Researcher: How does a small helical protein hold on to a surface where greasy strand residues lie beside loops rich in aspartate and asparagine? It has to cover the hydrocarbon without stranding polar groups away from water. The target is an outer membrane protein beta-barrel domain-containing protein from Flavobacteriaceae.

Target sequence: MKRMITSLLAIFAFSAISHAQTPEKSDKQDVRFRVKSGLNISNVSDDSNSKSKAGFHIGAAAEIFVTDKFSIQPELQYSMQGTKSKNDFIIDGVLVTNMQVNTNYINVPVMAKYYVAEGFSIQAGPQLGFLVKSETEADLRLGSETASITNNIKSNTNKVDFGLNFGAAYDLSFGLFFDARYNLGLTDILKNADGQHRVFQLGVGYKF

Starting 69-residue minibinder: MLHYDLLLGVRGNKKEYQALVEELKKQGGPEAEREAAHAERMIGILSRMETTLEEIVAEEQAARAAAHQ

Modelled complex:
């Protein structure tokens, strides 16, 4: 992991340096770094008994301007995702309550951004996610017998996730920015079941 | 997808109780025997849940395979 992260940072820095060429620099290519954190409202597709789960994300990005109004922004983000059950289950007489699935990723979005007005941009791009944690939690009850389960299901969860992001950001003149983003997962979360991530993000951060 | 997630959780919890029963039988004595009996009841409950969930998940997977044709 350390070598991979170091290699990604080196590639990132090298790409930024490569864009500082003349005569193409007449298109005002520069690099600006961002850090952000914020709220996740995450759910899954393809399950009528799922509801949104709150979480958070934190990350950093390099925004590489191709023109004055168009940039490419690779990112690295830690993201807490998953879902909760909407309704209780009954399985063979056992009541299942408070069920939730916790899946955490290191995500690598690459966003194309277009500034439709000063400081205001729309954005879209692909995202790869690399699984860090996957667990199931639930409470069980049968008559007077009760139990709580928490179980690691990482071996049954796909290690790599792929999706598309869509969003917008608003930059203030002193470096503060806000963004809103929707991640439309395109690959299944679990190895043997249908269901893709659906994550809405609200973020705040600082542009250097 | 929630049924499969639950099945995985039930399997894991069942294994934990099985390990607990084995440890309690090594200890022995009236208290360990009472705790082992409780754990064995939980194993039974989780095993029935597992069987039912395996059937539900198998049906869901079959329906998904048919829809992908």
């Amino acid at each position: 992991m350390k070598r991979m992260i170091t290699s990604l940072l080196a590639i990132f820095a090298f790409s930024a340096i490569s864009h500082a060429q003349t005569p193409e620099k007449s298109d005002k290519q520069d690099v600006r770094f961002r850090v952000k954190s914020g709220l996740n409202i995450s759910n899954v597709s393809d399950d009528s008994n799922s509801k949104s789960k709150a979480g958070f994300h934190i990350g950093a990005a390099a925004e590489i301007f191709v023109t004055d109004k168009f940039s490419i922004q690779p990112e690295l983000q830690y993201s807490m995702q998953g879902t909760k059950s909407k309704n209780d289950f009954i399985i063979d007489g056992v009541l299942v309550t408070n069920m939730q699935v916790n899946t955490n990723y290191i995500n690598v979005p690459v966003m194309a951004k277009y500034y439709v007005a000063e400081g205001f941009s729309i954005q879209a791009g692909p995202q790869l996610g690399f699984l860090v944690k996957s667990e199931t939690e639930a409470d069980l009850r049968l008559g007077s017998e009760t139990a709580s389960i928490t179980n690691n299901i990482k071996s049954n969860t796909n290690k790599v996730d792929f999706g598309l992001n869509f969003g917008a950001a608003y930059d203030l003149s002193f470096g503060l920015f806000f963004d809103a983003r929707y991640n439309l997962g395109l690959t299944d979360i679990l190895k043997n079941a249908d269901g893709q991530h659906r994550v809405f993000q609200l973020g705040v951060g600082y542009k250097f | 997808m929630l049924h499969y997630d639950l099945l995985l959780g039930v399997r894991g919890n069942k294994k934990e109780y099985q390990a607990l029963v084995e440890e309690l039988k090594k200890q022995g004595g009236p208290e360990a025997e009472r705790e082992a009996a409780h754990a064995e009841r939980m194993i039974g409950i989780l095993s029935r849940m597992e069987t039912t969930l395996e059937e539900i998940v198998a049906e869901e997977q079959a329906a998904r395979a048919a829809a992908h044709q």

Modeller: Every structure and outcome here is a model-based prediction, untested by experiment. Each step mutates the binder and is compared with the parent sequence, the best design up to that point.

Researcher: Does Tyr4Met+Glu16Asp, in the first helix, bring stronger predicted binding than the starting design?

Modeller: Yes, stronger binding is predicted, and both mutations carry forward. Met4 lies against target Leu190, Asn192 and Ala193 as the tyrosine does, but without the hydrogen bond to Asn192. Asp16, like the glutamate, only grazes the target. A flexible chain may suit that loop, though neither mutation can be credited separately.

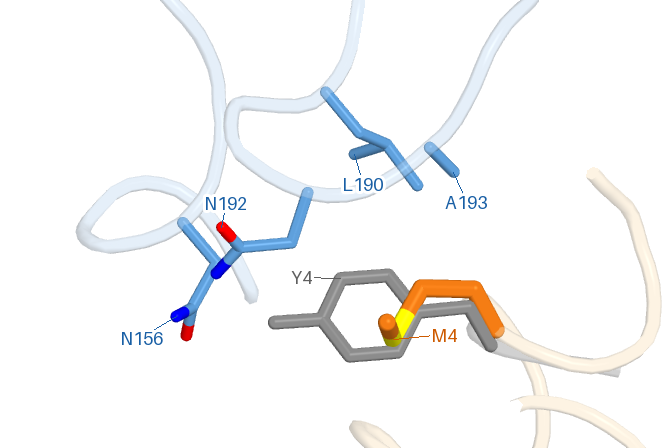
Tyr4Met beside target Leu190, Asn192 and Ala193, with the old side chain gray, the new one orange and target residues blue. The close-ups each come from a single predicted structure, whose polar contacts are dashed; a bond that most other predictions lack is treated as absent in the text.

Researcher: Is it correct to say that His38Thr+Met49Leu, in the second helix, outperforms the parent sequence?

Modeller: No, it is predicted to underperform badly. In the parent, His38 hydrogen-bonds to target Glu145, and Met49 rests on target Ile91, Val94 and Leu140. The variant has no reliable placement, so its contacts are unknown. Shorter, branched side chains may fail to reach either site.

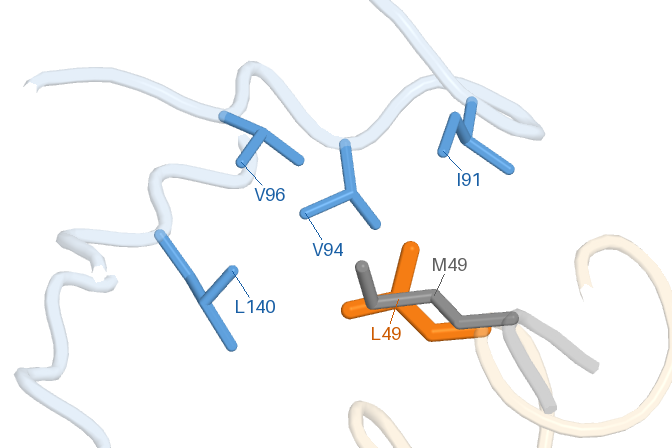
Met49Leu with target Ile91, Val94, Val96 and Leu140.

Researcher: Is Leu2Ile+Met49Glu expected to enhance or reduce affinity?

Modeller: It is expected to reduce it sharply, again with no trustworthy pose. The parent's Leu2 nestles among target Asp47, Asn49, Ser50, Ser85 and Met99, and isoleucine branches closer to the backbone. Glu49 would bring charge to a hydrophobic patch. Either could be costly.

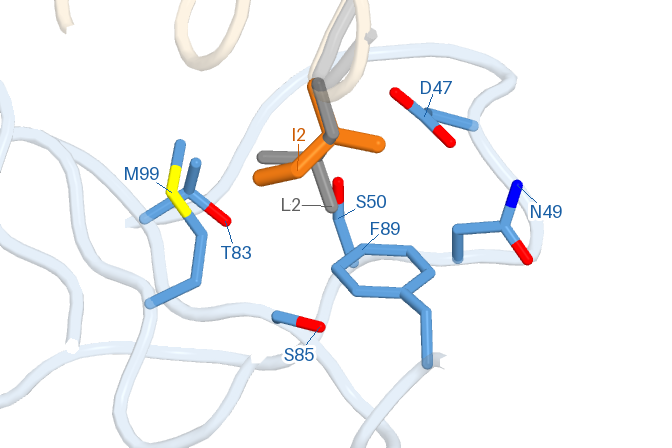
Leu2Ile near target Asp47, Asn49, Ser50, Ser85 and Met99.

Researcher: Assume Asp5Leu+Met42Ser is introduced. Is binding predicted to drop?

Modeller: Yes, it is predicted to drop. Leu5 keeps the aspartate's contact with target Val101 and reaches Leu190, but loses the backbone hydrogen bond to target Thr136. Position 42 is marginal with either side chain, although binder His38 loses its bond to target Glu145. Leucine's bulk may nudge the helix out of place.

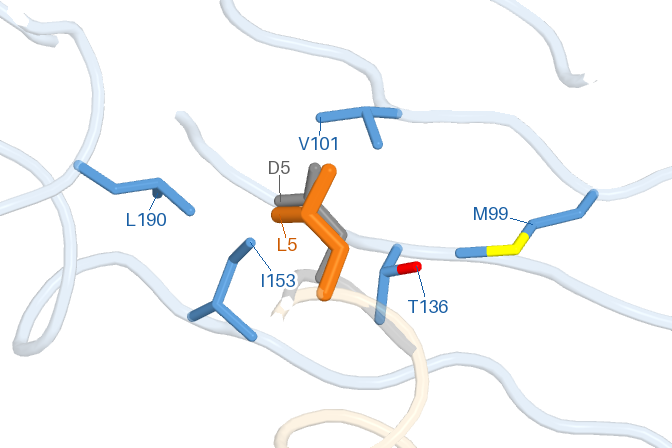
Asp5Leu among target Val101, Thr136 and Leu190.

Researcher: Does Asp5Ala alone give stronger predicted binding than the parent sequence?

Modeller: Yes, the predicted binding is stronger, and Ala5 joins the parent. It preserves the backbone hydrogen bond to target Thr136, while binder Met1 takes over the contact with target Val101. I infer that a small, helix-friendly residue fits here and avoids pressing a carboxylate against hydrocarbon.

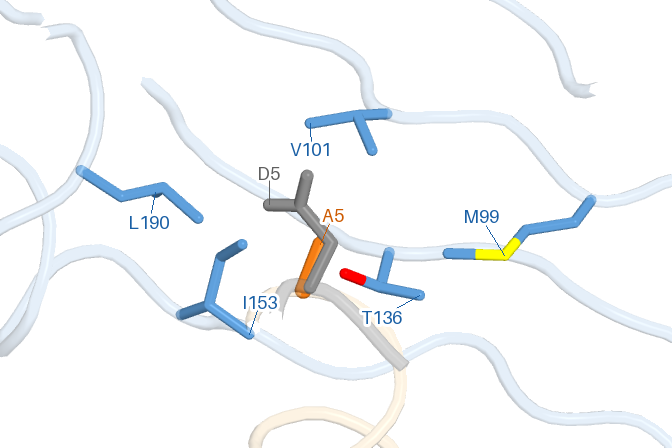
Asp5Ala with target Val101 and Thr136.

Researcher: Would it be correct to say that Met1Ile+Gly9Ile beats the parent sequence?

Modeller: No, it underperforms in the predictions. Ile1 retains target Val44, Ile189 and Leu190 but misses Val101. Where Gly9 only skims the surface, Ile9 presses on target Thr136, Glu137, Ile149 and Asn151, and binder Ala5 loses its hydrogen bond to Thr136. The added bulk may act as a wedge, so extra contact need not help.

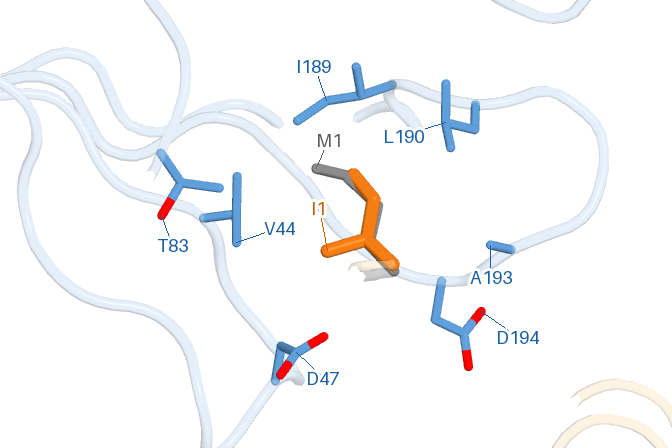
Met1Ile near target Val44, Asp47, Ile189 and Leu190.

Researcher: Should we expect Leu8Lys+Ile45Glu to raise affinity or lower it?

Modeller: It is expected to lower it greatly. Lys8 still meets target Ile153 and Asn156, and Glu45 still meets target Leu142 while losing Glu145. The contacts change little, but the chemistry changes a lot: both charges sit against hydrocarbon, probably at the cost of shedding water, and Glu145 may repel the new acid.

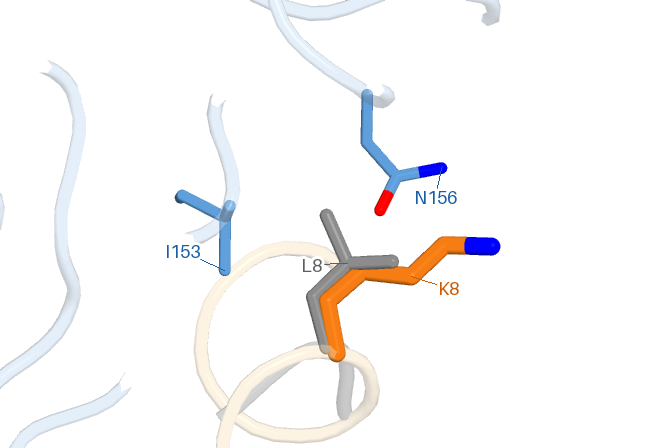
Leu8Lys beside target Ile153 and Asn156.

Researcher: Suppose we introduce Met4Glu+Gln61Asn. Is binding predicted to fall?

Modeller: No, it is predicted to stay about level, so the parent stands. Glu4 keeps target Leu190 and Ala193 but leaves Asn192. The shorter Asn61, on the second helix, loses glutamine's hydrogen bond to the backbone of that same Asn192. This edge of the site seems forgiving, perhaps because water can reach it.

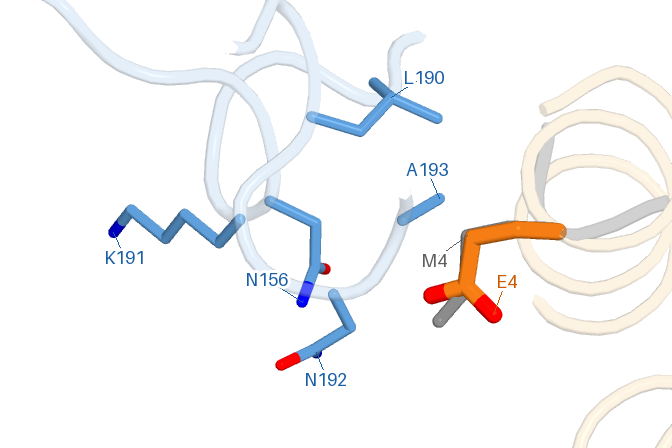
Met4Glu with target Leu190, Asn192 and Ala193.

Researcher: Does Gln61Tyr+Arg64Lys strengthen predicted binding?

Modeller: No, predicted binding roughly matches the parent. Tyr61 merely brushes target Asn192, without the hydrogen bond. Arg64 forms salt bridges with target Asp188 and Asp194, whereas Lys64 keeps the Asp194 pairing, which may be enough.

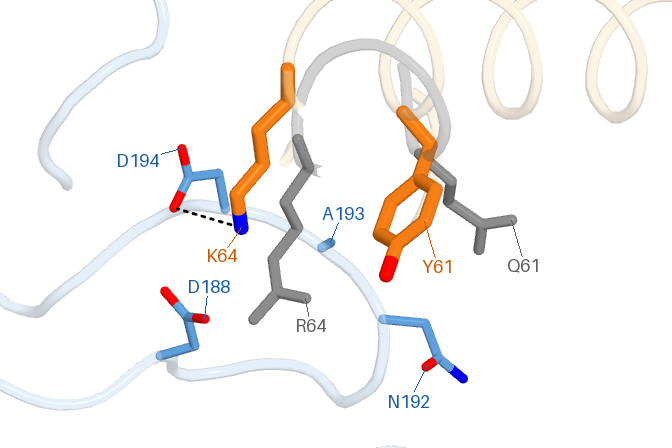
Gln61Tyr and Arg64Lys near target Asp188, Asn192 and Asp194.

Researcher: Is it correct that Arg64Lys by itself outperforms the parent sequence?

Modeller: No, its predicted performance is on par, and arginine stays. Lysine again holds target Asp194 and lets go of Asp188. With the mutation isolated, the Asp188 bridge looks dispensable.

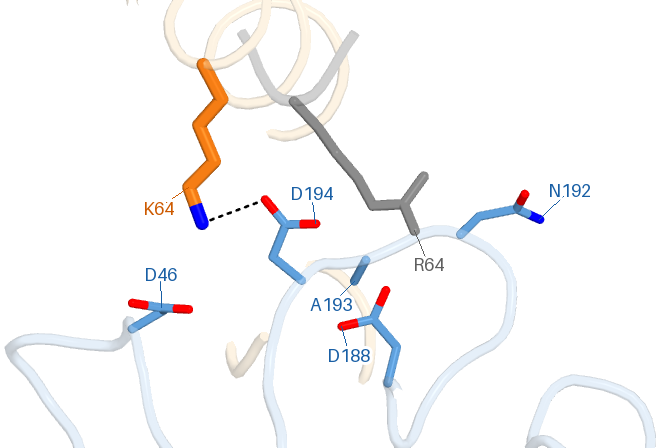
Arg64Lys with target Asp188 and Asp194.

Researcher: Is Leu2Val+Ile56Phe expected to be affinity-enhancing or affinity-reducing?

Modeller: It is expected to be reducing. Val2 keeps the backbone hydrogen bond to target Asp47 but no longer reaches target Ser85. Phe56 is as peripheral to target Ile91 as the isoleucine is. An underfilled pocket at position 2 is plausible, though the phenylalanine may contribute.

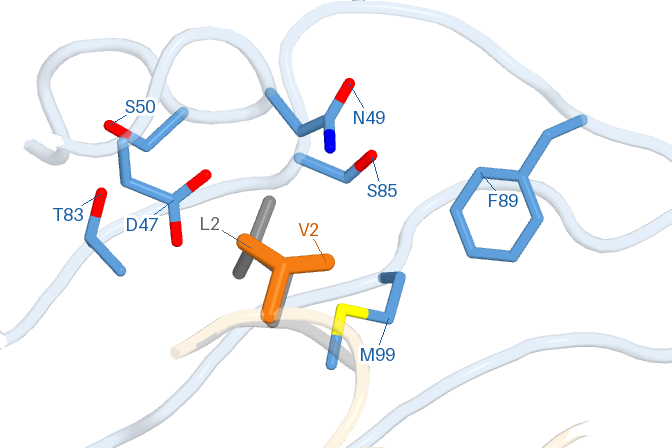
Leu2Val among target Asp47, Asn49, Ser50, Ser85 and Met99.

Researcher: With Gln61Glu introduced, is binding predicted to drop?

Modeller: No, it is predicted to hold about level, and the parent is unchanged. Glu61 gives up the hydrogen bond to the backbone of target Asn192 and finds no lasting partner. As with asparagine and tyrosine here, losing that bond appears to cost little.

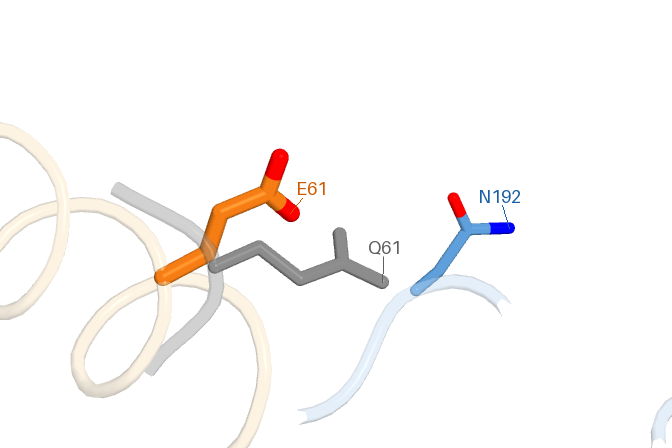
Gln61Glu beside target Asn192.

Researcher: Does Met4Tyr+Ala5Met bring stronger predicted binding?

Modeller: No, predicted binding weakens greatly. Tyr4 covers the same target residues as methionine. Met5 keeps the backbone bond to target Thr136 but extends to Val101 and Leu190, and binder Met1 loses Val101. I suspect crowding at position 5, though the step also reverses a mutation from an earlier favorable pair.

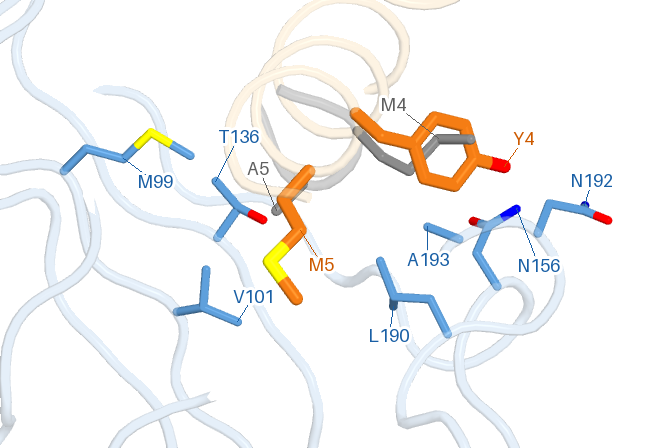
Met4Tyr and Ala5Met near target Val101, Thr136, Leu190 and Asn192.

Researcher: Is it fair to say that Leu53Phe+Arg64Lys outperforms the parent sequence?

Modeller: No, it is predicted to do worse. Position 53, on the second helix, moves from target Ile91 to Phe89, and Lys64 drifts almost clear of target Asp194. Binder Leu2 also loses its packing against target Asp47 and Met99. Since Arg64Lys alone is neutral, the larger ring probably shifts the pose.

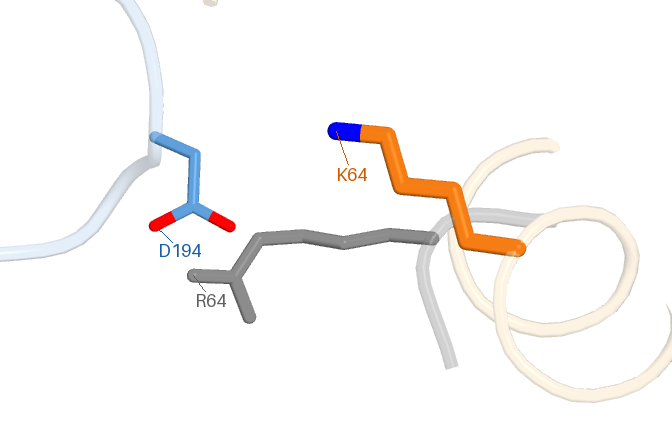
Arg64Lys near target Asp194, with the old binder laid onto the new pose.

Researcher: Is Leu2Trp+Ala5Gln expected to enhance affinity or reduce it?

Modeller: It is expected to reduce it. Trp2 spreads onto target Thr83, Lys84, Phe89 and Val101 and hydrogen-bonds to Asn49 and Ser50. Gln5 leans on target Thr136 and Leu190. However, the backbone bonds to target Asp47 and Thr136 vanish at these positions, and binder Met1 leaves target Val44 and Ile189. The bigger side chains seem to unseat the start of the helix.

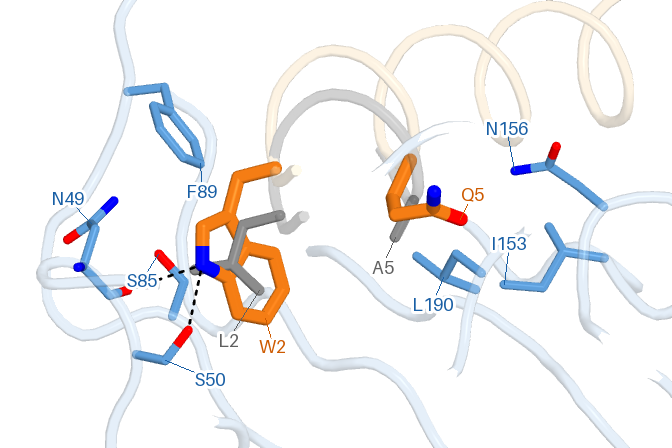
Leu2Trp and Ala5Gln with target Asn49, Ser50, Phe89 and Leu190.

Researcher: Assume Asn13Leu+Leu46Phe is introduced. Is binding predicted to drop?

Modeller: No, it is predicted to rise, and both mutations enter the parent. Leu13 replaces a polar amide against target Ile149. Phe46 settles on target Leu140 and Ala147, where leucine only grazes Leu140. Binder Arg41 loses its salt bridge to target Glu145, but better hydrophobic cover of these strands apparently outweighs that. Each mutation's share is unknown.

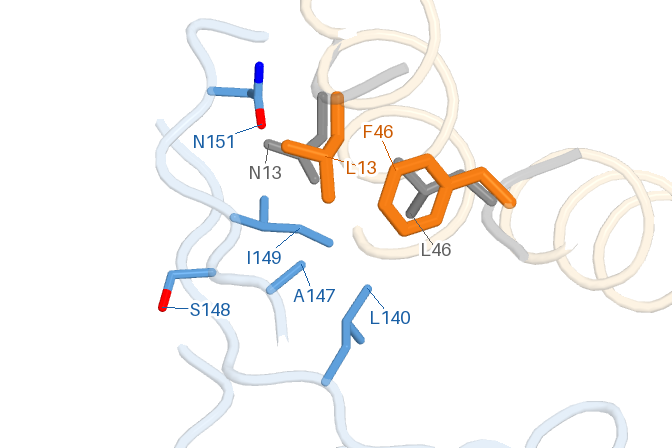
Asn13Leu and Leu46Phe with target Leu140, Ala147 and Ile149.

Researcher: Does Met1Arg+Arg64Val give stronger predicted binding than this parent sequence?

Modeller: No, predicted binding weakens. Arg1 trades methionine's packing on target Val44, Val101, Ile189 and Leu190, and its backbone bond to Asp47, for a hydrogen bond to the backbone of Asp46. Val64 cannot form the salt bridge to target Asp194. Either loss could explain the decline.

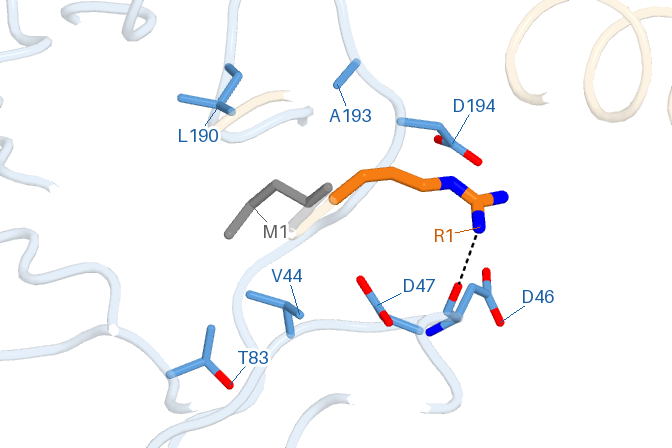
Met1Arg near target Val44, Asp46, Asp47 and Leu190.

Researcher: Which design comes out best overall?

Modeller: The one carrying Tyr4Met+Asp5Ala+Asn13Leu+Glu16Asp+Leu46Phe. It is predicted to bind far better than the start, with a confidently modelled interface.

Final sequence: MLHMALLLGVRGLKKDYQALVEELKKQGGPEAEREAAHAERMIGIFSRMETTLEEIVAEEQAARAAAHQ

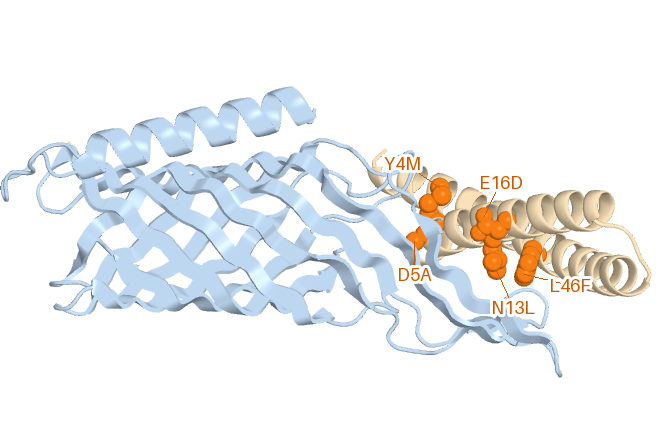
The whole final complex, with the target pale blue, the binder pale orange and side chains that differ from the start as orange spheres.

Researcher: What does this target want from a binder?

Modeller: The predictions favor a closely seated N-terminus: Met1 in the hydrophobic cluster around target Val44 and Leu190, Leu2 beside target Ser85 and Met99, and a small Ala5, with backbone hydrogen bonds to target Asp47 and Thr136. They also favor nonpolar cover, with binder Leu8 on target Ile153, Leu13 on Ile149, Ile45 on Leu142, Phe46 on Leu140, and Met49 and Leu53 on Ile91.

At the rim, binder His38, Arg48 and Arg64 pair with target Glu145, Asp92 and Asp194. Lysine serves about as well at 64, and position 61 is tolerant. Designs fare worse with charge at binder positions 1, 8, 45 or 49, extra bulk at 5, 9 or 53, or a replacement for Leu2 or Met49. Those warnings come from paired mutations, so they are firmer as a pattern than at any single position.